Biochemist: A tryptophan flanked by acidic and small nonpolar residues marks a mostly helical site on this NIPSNAP protein from Actinomycetes. What does a minibinder need to fit there?

The target is: MKFELRTYRASDGKMPALLARFTDHTLAIFARHGMHSVGYWLREDDPSVLVYLLWHEGDPAKNWSDFKVDPDWVAARSASEVDGSLTASIEATFLDPVEALAVGDLPTK

The starting binder, our first reference, is: SRALRQGIDVIRYVFDDHPDAARAVRALRKFAESGREEDGEELLELLYSMASDLSESLKERLIAYAREKMAEIIRERNQ

A model of the two together, with the target as the first chain:
């Protein structure tokens, strides 16, 4: 089981559209590809920055590769980015769980 | 057209490293200009071959998306 912390900086004025794409499309498509949401947050000091945590079933590289070409994702990305990318930057960091510090239920939104 | 532009962007995104990506874009433009079924079938055959590394399920779904986009292109031509 592999965890992935992702940090998106939204393009100027695009955070509402970015969040809408997550709620309307991305979360369900993630789940289809074994990419399970732990939580989503905006930085308190800079709400143009979205931080979220996934855990991956199986191989994350394969999950992302299949996600990239999923037609539902391709359609959602194409429709939402007609006037340019919703993101200015994306960072990702893979994390291993520390089992001695494991807690019960995973947080949900 | 909006549908044509979206189709081009999708080909470039999905097949960004593929040597036939430019050829697929040209085939899509040819279809959009002509509206001919034969040009559409040529495009679909090329896209299917370019997707050979994908699972059969993803290939079929991607081809279904392409057919829908081609139908949108034809609807836009007829307006």
């Amino acid at each position: 089981m592999k965890f992935e912390l992702r940090t998106y900086r939204a393009s100027d004025g695009k955070m509402p559209a970015l969040l809408a794409r997550f709620t309307d499309h991305t979360l369900a498509i993630f789940a289809r590809h074994g990419m399970h949401s732990v939580g989503y947050w905006l930085r308190e000091d800079d709400p143009s920055v979205l931080v979220y945590l996934l855990w991956h079933e199986g191989d994350p590289a394969k999950n992302w590769s299949d996600f990239k070409v999923d037609p539902d994702w391709v359609a959602a990305r194409s429709a939402s980015e007609v006037d340019g990318s919703l993101t200015a930057s994306i960072e990702a960091t893979f994390l291993d769980p520390v089992e001695a510090l494991a807690v019960g239920d995973l947080p949900t939104k | 057209s909006r549908a044509l532009r979206q189709g081009i962007d999708v080909i470039r995104y999905v097949f960004d490293d593929h040597p036939d990506a430019a050829r697929a874009v040209r085939a899509l433009r040819k279809f959009a200009e002509s509206g001919r079924e034969e040009d559409g079938e040529e495009l679909l055959e090329l896209l299917y071959s370019m997707a050979s590394d994908l699972s059969e399920s993803l290939k079929e779904r991607l081809i279904a998306y392409a057919r829908e986009k081609m139908a949108e292109i034809i609807r836009e031509r007829n307006q």

Structural biologist: All the structures and binding outcomes I describe are computed, not measured.

Biochemist: Take the binder substitutions V10F in helix 1 and R61N in helix 4, together.

Structural biologist: They are expected to hurt. V10 rests against the target's V74, and R61 forms salt bridges with its D70 and D72. Asparagine gives up that charge, but this candidate cannot be placed reliably, and neither substitution can be singled out.

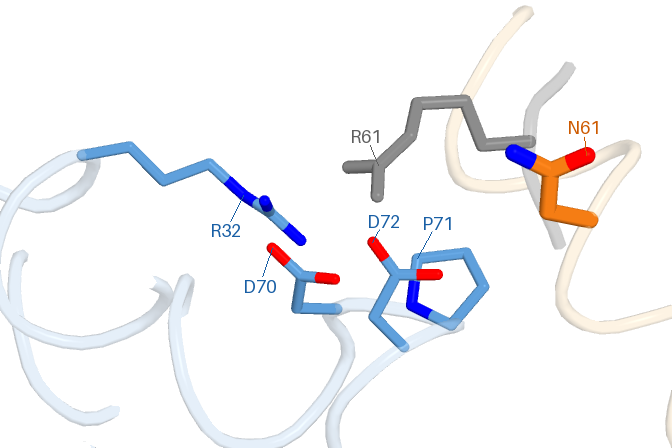
R61N, with the old side chain in gray, the new one in orange, and target R32, D70, P71 and D72 in blue. These views use one predicted model apiece and draw its polar contacts as dashes; the text goes by what most predictions agree on, which may be fewer bonds.

Biochemist: What about Y48E, in helix 3?

Structural biologist: It is predicted to be deleterious. Y48 has no consistent contact with the target and the candidate's placement is uncertain, so the contacts don't explain this.

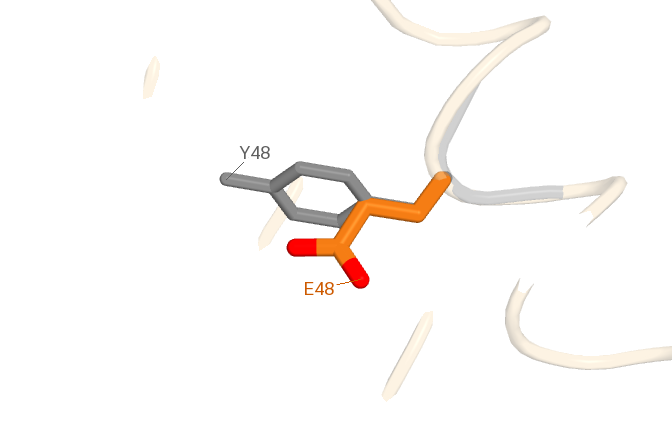
Y48E, overlaid on the reference pose, with no target residue near enough to draw.

Biochemist: And L54M, in a binder loop?

Structural biologist: That is computed to be unfavorable. L54 lies against target V69. Flexible methionine may fit there less snugly, though the model settles on no dependable pose.

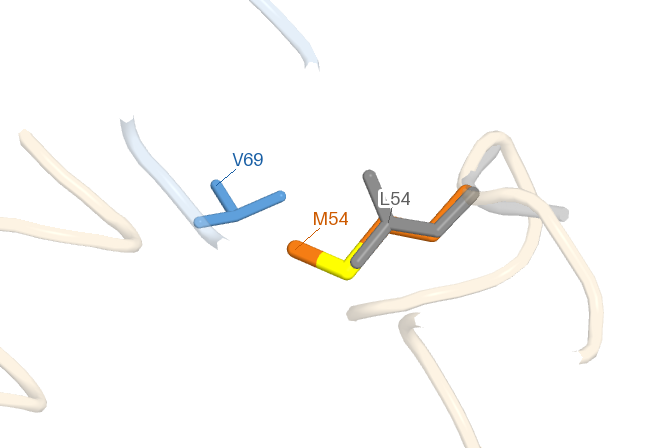
L54M, overlaid on the reference pose, beside target V69.

Biochemist: How does R61Y fare?

Structural biologist: It is predicted to impair binding. Where the tyrosine ends up is unclear, but it cannot form arginine's salt bridges with target D70 and D72, which is a plausible cause.

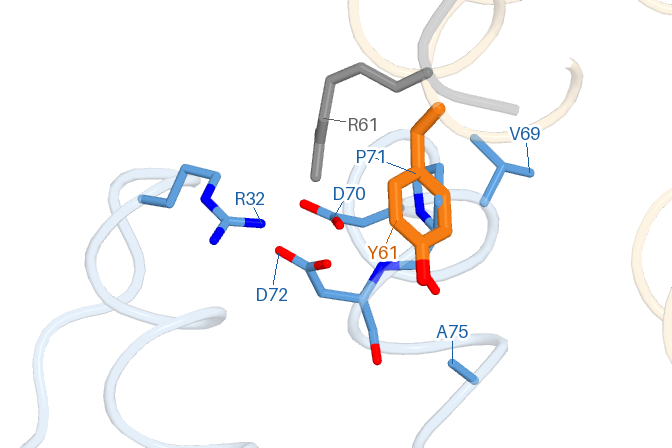
R61Y, overlaid on the reference pose, near target R32, D70, P71 and D72.

Biochemist: What does E68A do in helix 4?

Structural biologist: It is predicted to be neutral, and the starting design remains the reference. Binder E68 has no lasting target contact to lose, although this candidate's pose is also uncertain.

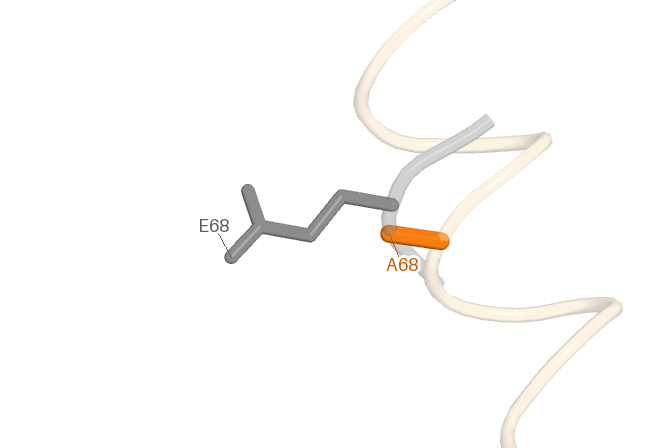
E68A, with no target residue close enough to show.

Biochemist: Suppose helix 1 takes D9S and V10D.

Structural biologist: The modelled interface improves greatly, and this becomes the reference. D9 has no steady partner, whereas S9 grazes target R77. D10 keeps valine's contact with target V74 and adds a hydrogen bond to S78, while binder Q6 now meets target V82. The new bond may matter, as may removing the charge at position 9; this candidate doesn't separate them.

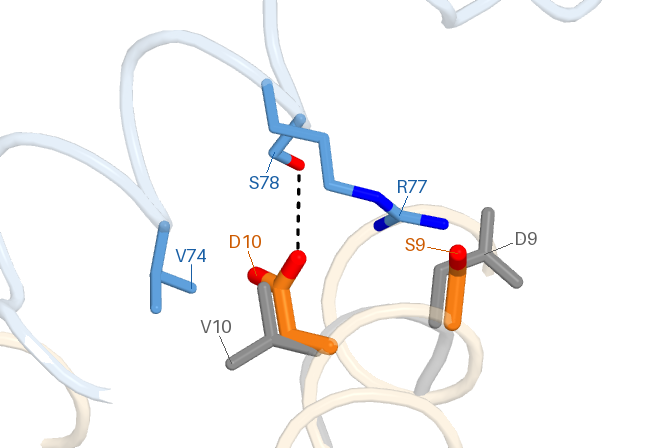
D9S and V10D with target V74, R77 and S78.

Biochemist: What happens with R61N alone on that background?

Structural biologist: It is expected to hurt badly. Asparagine still touches target P71 but loses the salt bridges to D70 and D72. Those attractions apparently outweigh any repulsion between the binder's arginine and nearby target R32.

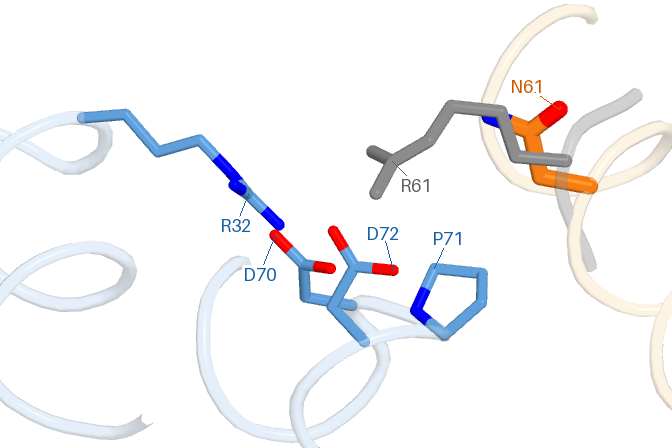
R61N among target R32, D70, P71 and D72.

Biochemist: And R5E with Q6F, early in helix 1?

Structural biologist: The pair is computed to be unfavorable. Position 5 loses its faint contact with target V82, while F6 leans on V82 as glutamine does. Glutamate may be unwelcome near the target's acidic E81 and D83, but the phenylalanine could also be responsible.

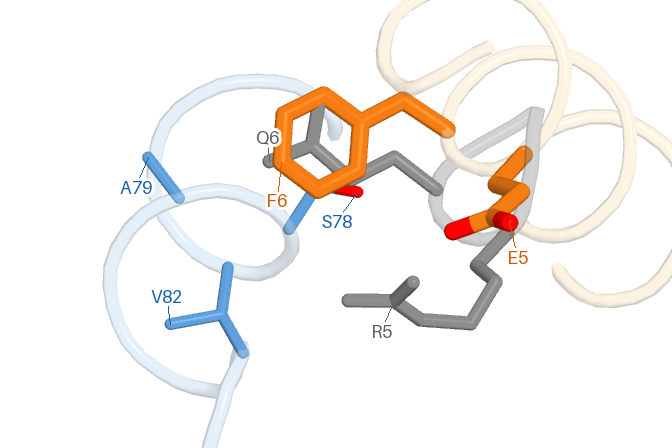
R5E and Q6F near target S78, A79 and V82.

Biochemist: What about S9Y?

Structural biologist: It is predicted to improve binding, and joins D10 in the new reference. Where serine only brushes target R77, tyrosine lies along R77, S78, E81 and V82 and hydrogen bonds to R77 and E81. A broad ring with a polar tip seems well suited to this mixed surface. Elsewhere, binder R2 gains a salt bridge to target D83 and a hydrogen bond to the A79 backbone, and binder Q6 reaches target S78.

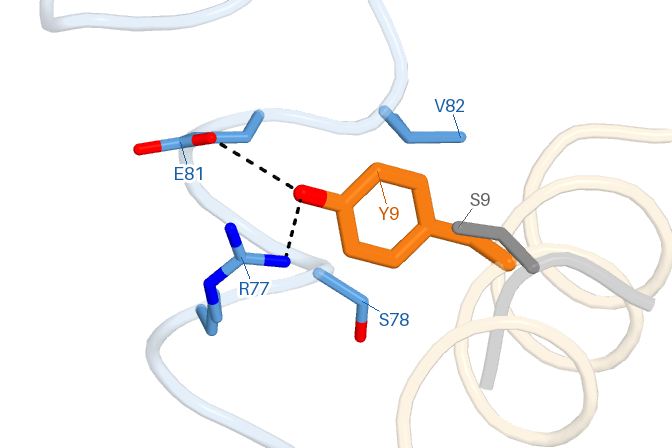
S9Y with target R77, S78, E81 and V82.

Biochemist: Next door, how does D10T compare?

Structural biologist: The modelled interface deteriorates sharply. Threonine stays against target V74 but loses the hydrogen bond to S78, which bonds to binder Y65 instead. Since valine also touches V74 without that bond, I infer that aspartate's value lies in its carboxylate.

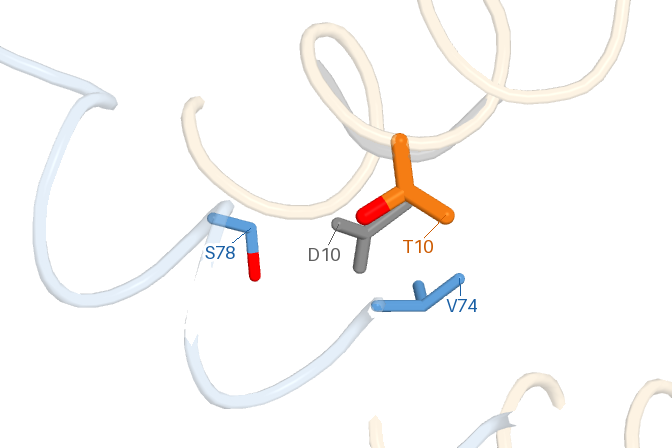
D10T beside target V74 and S78.

Biochemist: Consider Y9D together with Y13F, also in helix 1.

Structural biologist: That is predicted to be strongly deleterious. D9 holds none of tyrosine's contacts and may be repelled by target E81. F13 still nestles against target K68, W73 and R77, with a backbone hydrogen bond to K68, but loses the bond to W73. Binder R2, R5 and Q6 each lose a contact too. The cost of Y13F alone is unknown.

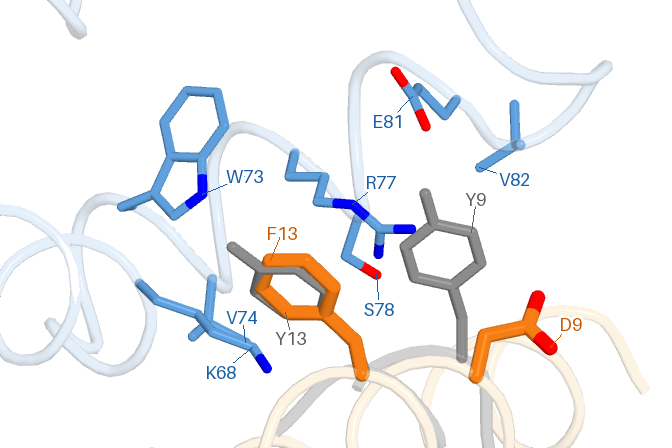
Y9D and Y13F with target K68, W73, R77, S78, E81 and V82.

Biochemist: What of the loop substitutions D16L and L54F?

Structural biologist: Together they are expected to hurt. Leucine trades D16's salt bridge with target K68 for a glancing touch. F54 keeps the contact with target V69, and binder Y13 picks up target V74. The lost charge pair is the likelier cause, though phenylalanine's bulk may contribute.

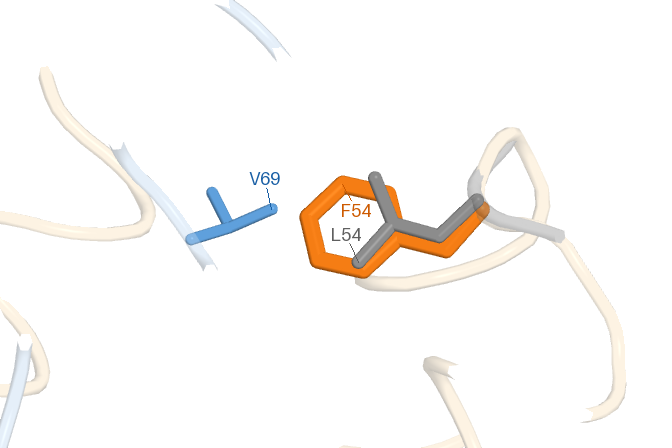
L54F next to target V69.

Biochemist: Back in helix 4, R61A with L62V?

Structural biologist: This candidate is computed to be highly unfavorable. Alanine touches target P71 but cannot pair with D70 or D72. L62 sits against P71, whereas the shorter valine only skims it and V69. Binder R2 and R5 also lose target D83, suggesting that the disturbance spreads across the interface.

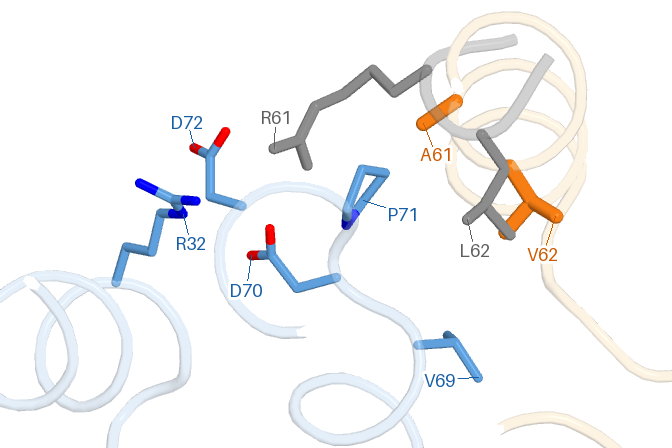
R61A and L62V near target R32, V69, D70, P71 and D72.

Biochemist: How about Q6Y and Y13V?

Structural biologist: They are predicted to impair binding severely. Y6 retains glutamine's contacts with target S78 and V82, but V13 reaches only R77, giving up K68 and W73. Binder R2 also lets go of target A79 and D83. I suspect the missing ring at position 13, though the substitutions come as a pair.

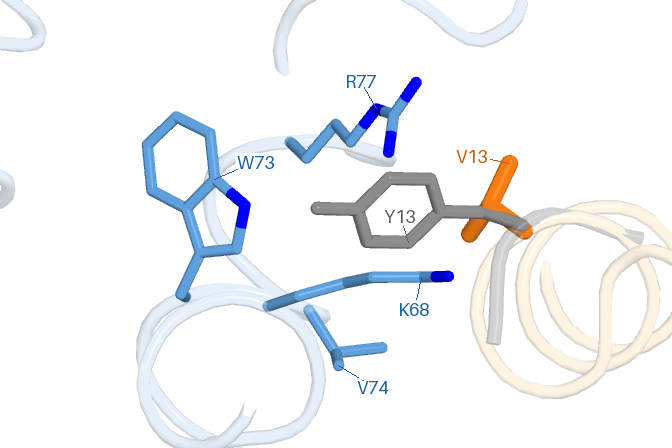
Y13V with target K68, W73, V74 and R77.

Biochemist: And R2A in helix 1 with Y65R in helix 4?

Structural biologist: The modelled interface deteriorates greatly. Alanine loses R2's links to target A79 and D83, and binder R5 and Q6 lose their contacts as well. Y65 covers target P71, V74 and A75, while arginine keeps only P71. Either substitution could account for it.

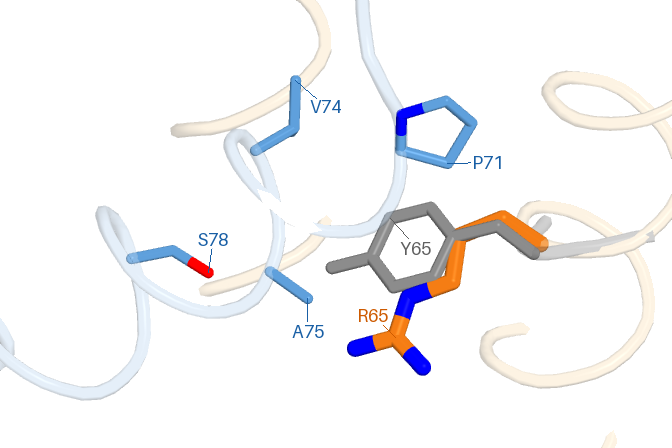
Y65R near target P71, V74, A75 and S78.

Biochemist: What does Y65V do by itself?

Structural biologist: It is expected to hurt a great deal. Valine likewise retains only target P71, and binder R2 and R5 lose their salt bridges to target D83. Being nonpolar seems insufficient here; the patch probably needs the ring's reach and breadth.

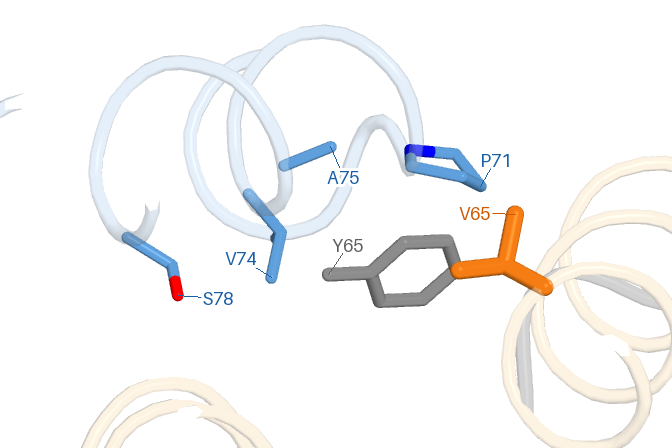
Y65V near target P71, V74, A75 and S78.

Biochemist: And R61Q paired with L62I?

Structural biologist: That is predicted to be deleterious. Glutamine preserves the contact with target P71 but not the salt bridges to D70 and D72. Isoleucine, branched closer to the backbone than leucine, only grazes P71 and V69. Both charge and shape may play a part.

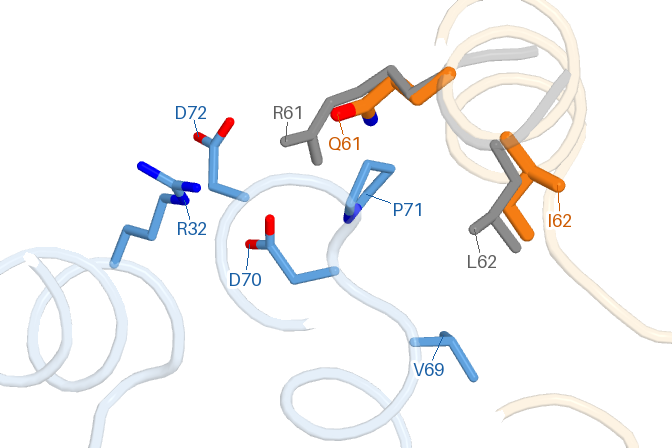
R61Q and L62I among target R32, V69, D70, P71 and D72.

Biochemist: Which candidate comes out best overall?

Structural biologist: The one carrying D9Y and V10D relative to the start. It is predicted to bind far better than the starting design, and its interface is modelled with confidence.

Its sequence is: SRALRQGIYDIRYVFDDHPDAARAVRALRKFAESGREEDGEELLELLYSMASDLSESLKERLIAYAREKMAEIIRERNQ

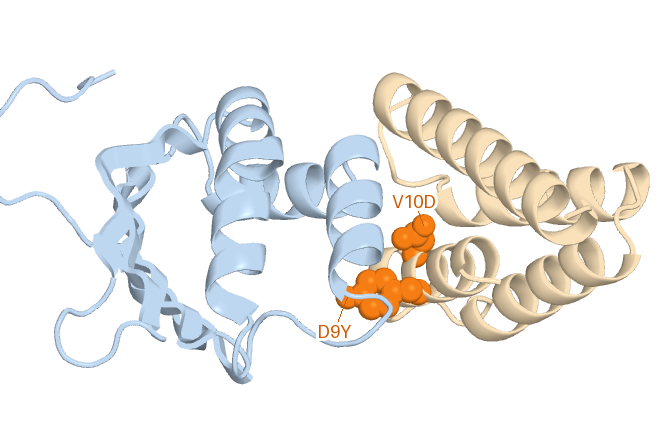
The whole final complex, with the target in pale blue, the binder in pale orange, and the substituted side chains Y9 and D10 as orange spheres.

Biochemist: So what does this target want from a binder?

Structural biologist: The predictions favor aromatic rings laid along the target helix, with complementary charges around them. In binder helix 1, that means tyrosine at 9 for target R77 and E81, aspartate at 10 to hydrogen bond with S78, and tyrosine at 13 against K68 and W73. In helix 4, it means arginine at 61 for target D70 and D72, and tyrosine at 65 across P71, V74 and A75.

They also favor keeping binder L54 on target V69 and, on evidence from paired substitutions only, binder L62 on target P71, D16 opposite K68, and R2 and R5 near D83. The case for Y13 rests on pairs too. They disfavor removing the charge at 61, putting threonine at 10, or swapping the interface tyrosines for short side chains.